The target is a bacterial ThiS family protein.

Target sequence: MTVKINIPPFFQHLTGSVKIFEAGGSTVGECLNELVRQYPEIKSKLFTRNGRLLKGLNVFINGESAYPGELARPVRDGDKLHITYVMVGG

Starting minibinder sequence: DYYESMKFYKSLSDKQFNIFKEVVNYLIQKYVEAGGKQKIDKKKLRRRFRRRLKRKLKKKNVKVSEKKIDRMEDIFVKMYLKNIELLKQ

Folding the sequences together gives this model.
Amino acid sequence: MTVKINIPPFFQHLTGSVKIFEAGGSTVGECLNELVRQYPEIKSKLFTRNGRLLKGLNVFINGESAYPGELARPVRDGDKLHITYVMVGG
Amino acid sequence: DYYESMKFYKSLSDKQFNIFKEVVNYLIQKYVEAGGKQKIDKKKLRRRFRRRLKRKLKKKNVKVSEKKIDRMEDIFVKMYLKNIELLKQ
């Protein structure tokens, strides 16, 4: 199972210039957790302390918005995730 | 400006922010569904945003001043274009 996460430019200095991260998992949340496990400094850029996705981020699966309930959205082999800003909010 | 947008977002209630986010995401998704190659008419885009935003605000009985709506519209256009570019990568 391989899902491709596009690392947005504003995080790429935290991933050693890696632009695409390949993650396993069956949900958006599981894929993002694998990204954070590999690059722990990204955790505070993606999640609140309660483990919720930051409100100012937008997640797309193959160009479709995952909002609302982003982290629970199922993913399939070959899916592409994009993380973008909708608003800056903390 | 990124910093000015941050101040504006903090001035919004959770309900106002969520409705704004829903409309932004809806319009981005429609661009992708239509093929993602069509020319973007900014005047038409602003009208679509404002119309849909006001419809959603009314449906959920959430009030936003006209001044805040104008600001949301300006921020929306910039974020829409940036999101569209990122989704092409």

Nothing here was measured in a laboratory: all structures and all changes in binding are computed predictions.

Binder Q89, in the loop that ends the chain, only grazes target N6, K80 and H82. What does the replacement Q89→R do to the starting design?

Predicted affinity falls, so the starting design remains the current lead. The candidate cannot be placed reliably on the target, and the faint original contacts do not explain the loss.

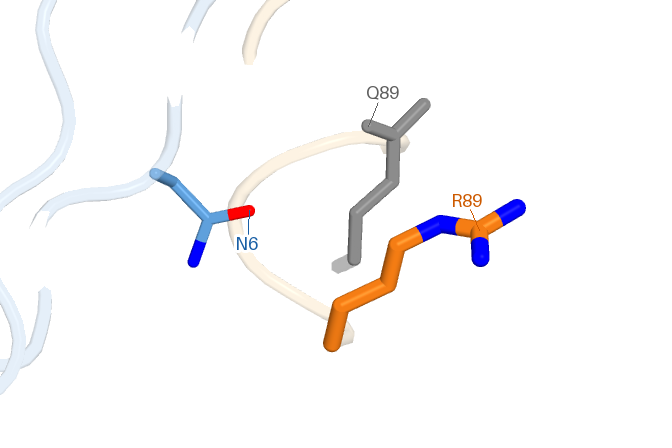
Q89→R beside target N6, with the old side chain gray, the new one orange and the target blue. In every panel, a dashed line is a polar contact in that particular model; the discussion ignores those that don't recur across predictions.

On binder helix 2, N25 hydrogen-bonds to target N58 and S65, and Q29 brushes target G63, E64 and S65. On helix 4, L86 lies against target P9 and T84 and makes a backbone hydrogen bond to H82. How does N25→D + Q29→S + L86→Q fare?

It is predicted to bind worse, and its pose is uncertain. Charging a hydrogen-bonding amide or making a packed leucine polar could each be costly, but their effects cannot be separated.

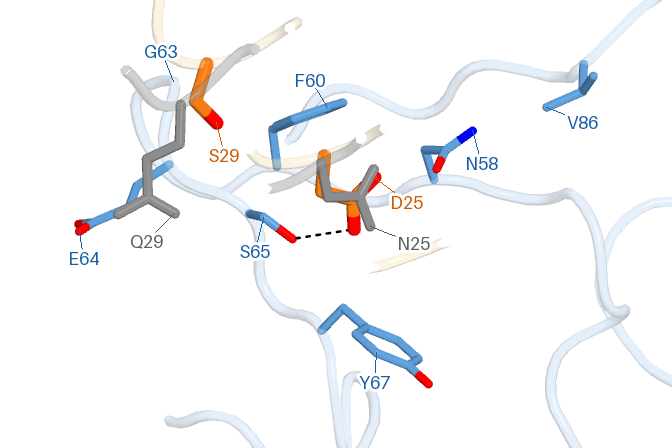
N25→D and Q29→S near target N58, G63, E64 and S65.

Binder Y9, on helix 1, rests on target M87 and V88, while Q29 and V32 on helix 2 sit by target G63. What follows from Y9→L + Q29→D + V32→I?

Predicted affinity drops. No dependable complex emerges; leucine may cover less target surface than the ring does, and aspartate may be repelled by target E64.

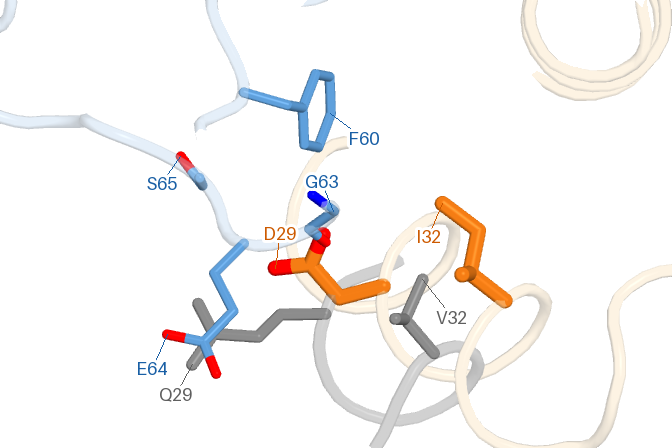
Q29→D and V32→I with target F60, G63, E64 and S65.

Binder loop residue L12 skims target M87, F17 on helix 2 presses against target K55 and M87, and Q29 lightly meets the target's G63–S65 loop. What about L12→Y + F17→V + Q29→F?

This candidate is predicted to bind worse than the current lead. Its placement is unresolved. Shrinking F17 plausibly leaves a gap that rings added elsewhere do not fill.

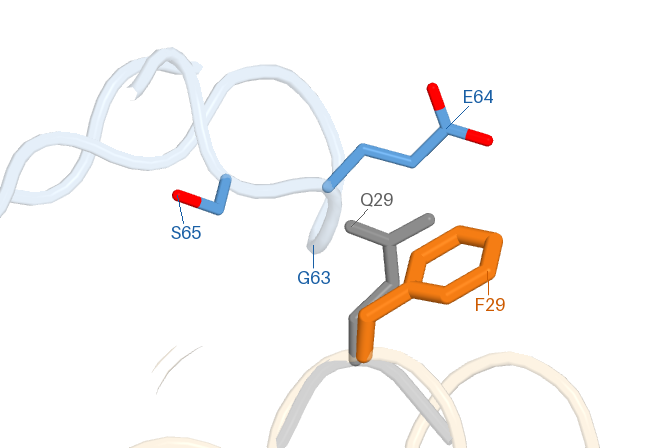
Q29→F, laid onto the earlier design's pose, by target G63, E64 and S65.

Binder L87, on helix 4, nestles against target F60 and H82. What happens with L87→F alone?

Predicted affinity rises sharply, and this candidate becomes the current lead. F87 keeps both partners and also reaches target T84, probably because a broad ring covers this partly aromatic strand surface better. Elsewhere, binder M6, F17 and N25 gain packing against target M87, V86 and N58, respectively, while binder N83 loses its hydrogen bond to target T84.

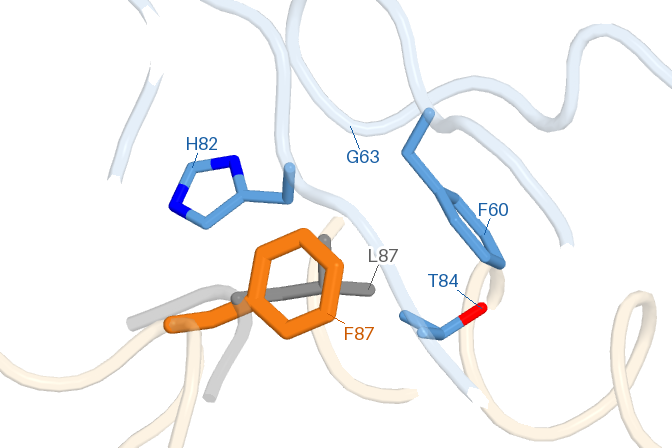
L87→F with target F60, H82 and T84.

Next door, binder L86 now touches target P8, P9, T84 and Y85, with a backbone hydrogen bond to H82. How does L86→M compare?

It is predicted to bind worse. Methionine retains these contacts except the one with target Y85, which suggests that branched leucine fills the site better than a slender, flexible chain.

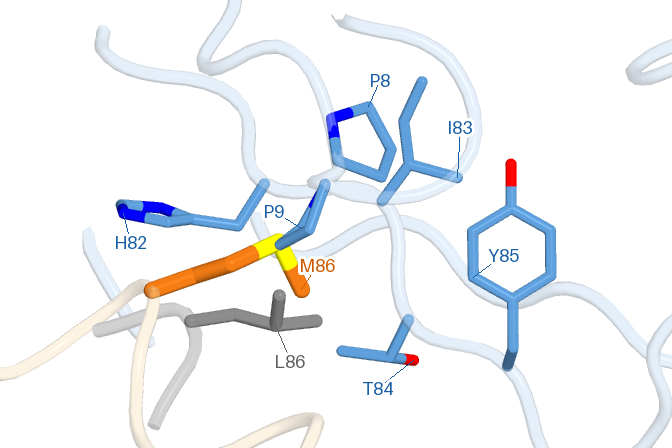
L86→M among target P8, P9, H82, T84 and Y85.

Binder Y2 on helix 1 contacts target V88 and G89; N25 hydrogen-bonds to target N58 and lies against F60; and M79 on helix 4 meets target Y85 and V86. What comes of Y2→T + N25→I + M79→W?

A large fall in predicted affinity results, with no trustworthy pose. Isoleucine cannot make the amide's hydrogen bond, and tryptophan may crowd its site, though neither is tested alone.

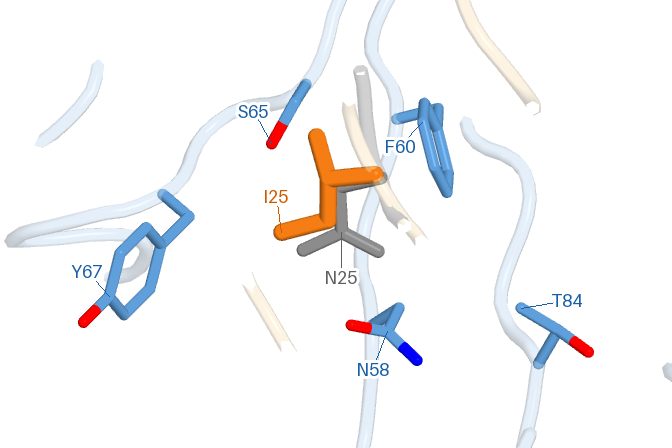
N25→I near target N58, F60, S65 and Y67.

In the current lead, binder Y9 lies against target V86 and M87 and hydrogen-bonds to the V86 backbone. Does Y9→F, which removes the hydroxyl, matter?

Predicted affinity is about unchanged, and the current lead keeps Y9. F9 preserves the packing without the hydrogen bond, while binder L86 loses touch with target Y85. The ring therefore seems to matter more than its hydroxyl.

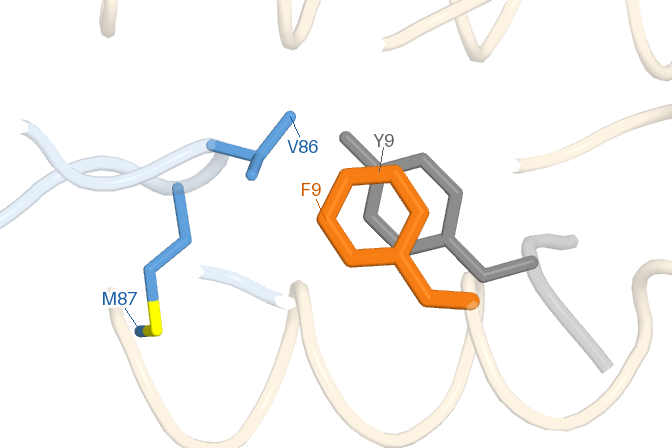
Y9→F beside target V86 and M87.

Binder K21, on helix 2, hydrogen-bonds to the backbones of target K55 and L57, leans on Y67 and forms a salt bridge with E70. Binder N83, on helix 4, touches target T84 and hydrogen-bonds to the Y85 backbone; binder Q89 has no steady partner. What does K21→R + N83→H + Q89→N do?

The candidate is predicted to bind far worse and finds no reliable placement. Arginine keeps the charge, but its wide tip may not fit where lysine's compact one does. Histidine could also disturb the backbone bond.

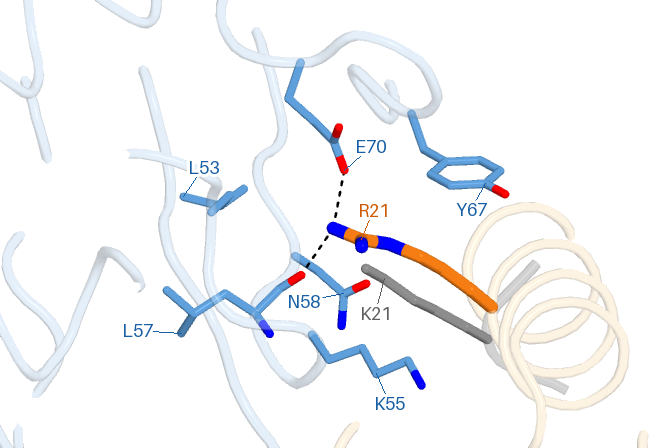
K21→R with target K55, L57, Y67 and E70.

Consider Y9→L + K21→M + N25→F, which alters the binder's contacts with target V86 and M87, with K55, L57 and E70, and with N58 and F60, respectively. How does this more hydrophobic face perform?

Predicted affinity falls steeply, and the new contacts cannot be assigned with confidence. Methionine resembles lysine in shape but lacks its charged, hydrogen-donating tip, a likely contributor to the loss.

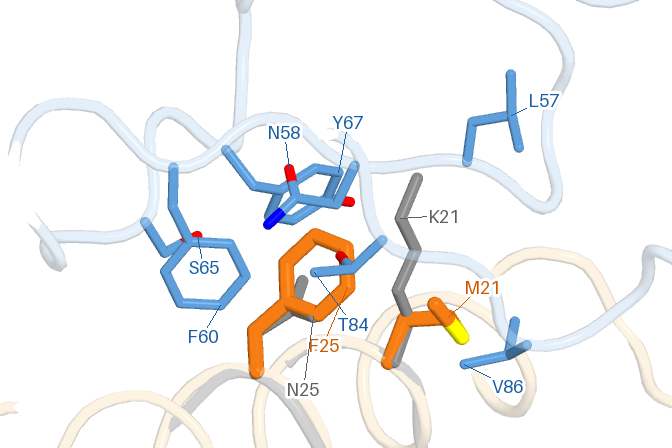
N25→F and K21→M, laid onto the earlier design's pose, near target L57, N58, F60 and Y67.

Binder K21 pairs with target E70, N25 bonds to target N58, and K82 on helix 4 just reaches target Y85. What is the effect of K21→V + N25→Q + K82→Q?

This combination is predicted to bind much worse. Although its geometry is uncertain, valine cannot supply lysine's polar bonds, and the longer glutamine may misplace the amide at position 25.

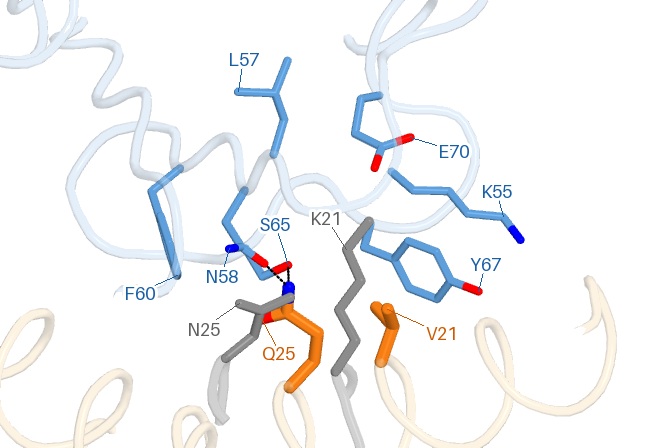
N25→Q and K21→V with target K55, L57, N58 and E70.

Binder Y2 rests on target V88 and G89. Along helix 2, V24 contacts target V86 and V32 scarcely reaches target G63. Where does Y2→M + V24→L + V32→L leave the design?

It is predicted to bind better, so all three replacements join F87 in the current lead. L24 stays on target V86 and L32 now settles against G63, whereas M2 has no stable contact and binder M6 leaves target M87. The longer leucines may close small gaps, but no single replacement can take the credit.

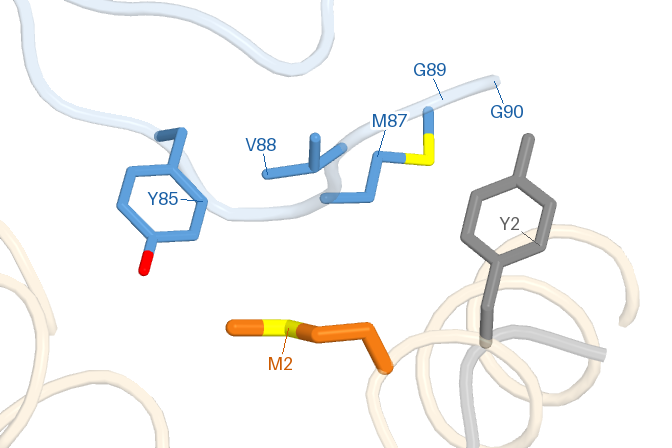
Y2→M near target M87, V88 and G89.

Binder I28 on helix 2 sits against target F60, L32 against target G63, and M79 against target Y85 and V86. How does I28→L + L32→T + M79→V turn out?

Predicted affinity falls. L28 keeps its partner, and T32 even adds a hydrogen bond to the target G63 backbone, but V79 no longer reaches target Y85. Lost hydrophobic packing may outweigh the new bond.

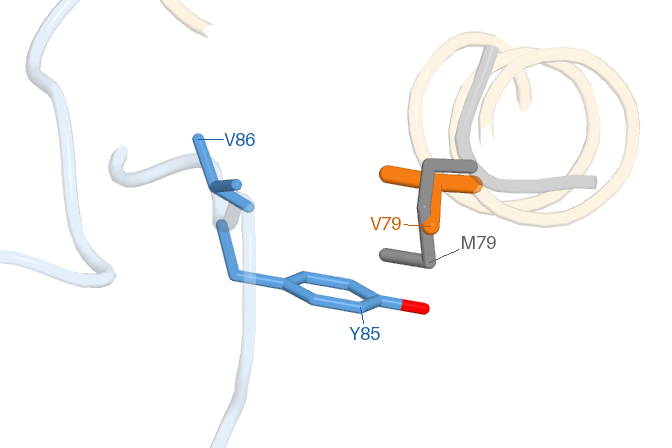
M79→V beside target Y85 and V86.

Binder Q29 now lies against target E64 and hydrogen-bonds to the S65 backbone. What does the similarly shaped replacement Q29→E bring?

The candidate is predicted to bind worse. E29 keeps both contacts and adds packing with target S65. Binder N25 gains a hydrogen bond and packing with target S65 but leaves N58, while binder N83 gains a bond to target T84 and loses packing with Y85. These exchanges give no clear explanation; repulsion from target E64 is a plausible one.

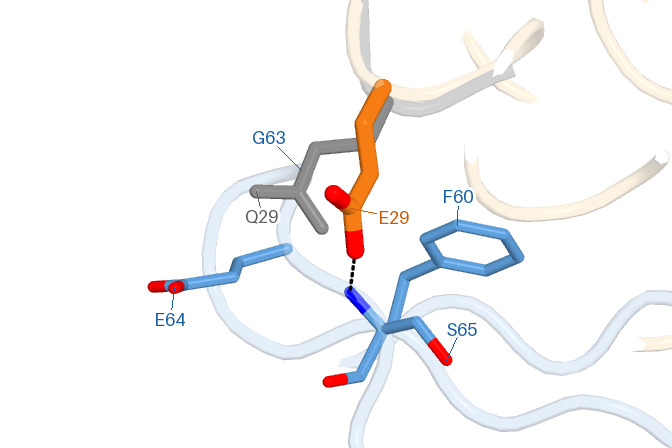
Q29→E with target G63, E64 and S65.

Binder M2, at the start of helix 1, has no persistent target partner. Does M2→E change anything?

Predicted affinity stays roughly level, and M2 is retained. Glutamate finds no steady contact either, which probably explains why a charge is tolerated here.

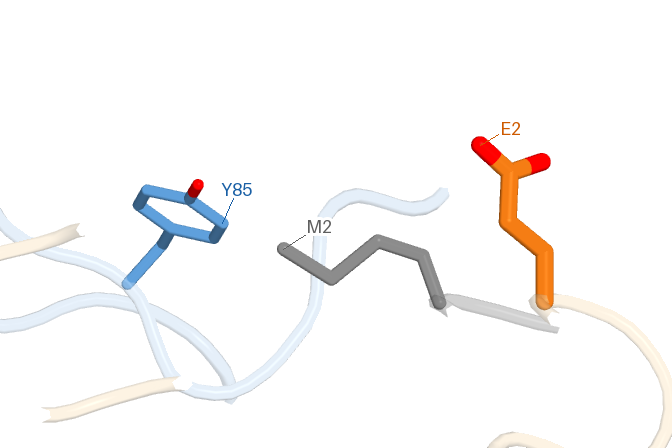
M2→E shown with target Y85.

Binder D14 on helix 2 forms a salt bridge with target K55, K21 forms another with target E70, and N83 touches target T84 and Y85, bonding to the latter's backbone. What results from D14→E + K21→A + N83→S?

There is a large drop in predicted affinity, with no convincing pose. Alanine removes lysine's polar network and serine may fall short of the target backbone, though each replacement's share is unknown.

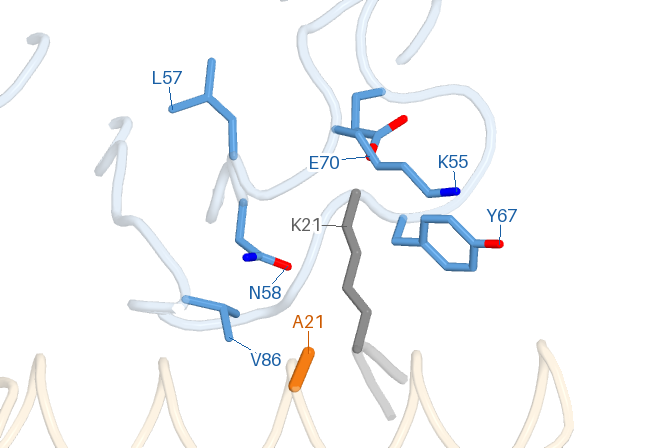
K21→A with target K55, L57, Y67 and E70.

Binder L24 meets target V86, N25 rests on target N58 and F60, and Q29 engages target E64 and S65. How does L24→F + N25→L + Q29→N compare with the current lead?

It is predicted to bind far worse. F24 stays on target V86, L25 adds target Y67, and N29 keeps the bond to target S65 but loses E64. Binder L32 gains target F60, binder E22 leaves target Y67, and binder N83 trades its packing on target T84 and Y85 for a hydrogen bond to T84. Extra bulk may shift the helices, but the contacts hardly account for so large a loss.

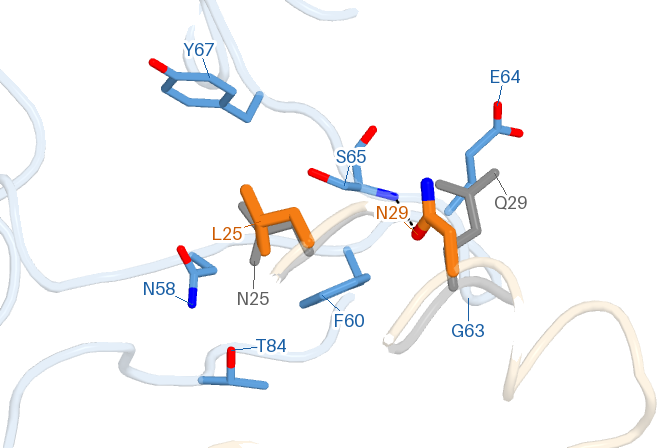
N25→L and Q29→N near target N58, F60, E64, S65 and Y67.

Binder I28 lies against the ring of target F60. What happens when I28→Y gives it a ring of its own?

Predicted affinity falls sharply, and the complex is no longer well defined. Tyrosine is probably too bulky for this spot, even though a ring suits binder position 87 beside the same target residue.

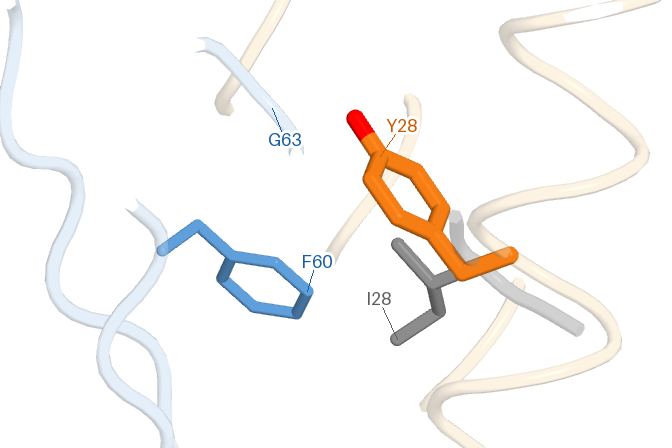
I28→Y beside target F60 and G63.

The best design overall carries Y2→M + V24→L + V32→L + L87→F. Its interface is modelled with confidence, and it is predicted to bind far better than the starting design.

Final sequence: DMYESMKFYKSLSDKQFNIFKEVLNYLIQKYLEAGGKQKIDKKKLRRRFRRRLKRKLKKKNVKVSEKKIDRMEDIFVKMYLKNIELFKQ

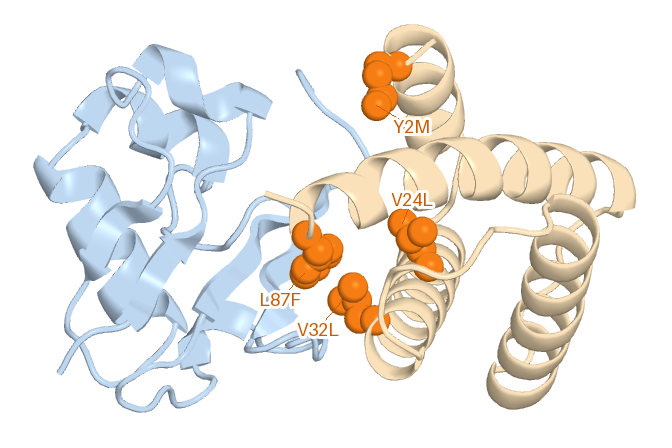
The whole final complex, with the target pale blue, the binder pale orange and the side chains that differ from the start as orange spheres.

The predictions favor a binder that covers the target's strands and the adjoining V86–M87 stretch with closely fitted hydrophobic side chains. The clearest gain is phenylalanine at binder position 87, against target F60, H82 and T84. Leucine is preferred to methionine at 86, and isoleucine to tyrosine at 28. Leucines at 24 and 32, methionine at 79 and rings at 9 and 17 also appear suitable, mostly on evidence from combined replacements.

Among the binder's polar residues, the predictions favor keeping K21, which ties together target K55, L57 and E70, along with D14 opposite target K55 and the amides N25, Q29 and N83. Every candidate replacing K21 or N25 loses predicted affinity, although each carries other changes too. Binder position 2 and the Y9 hydroxyl appear forgiving. The changes to avoid are a large ring at binder position 28, an acid at 29 beside target E64, arginine at 89 and, more tentatively, hydrophobic side chains in place of the polar ones at 21 and 25.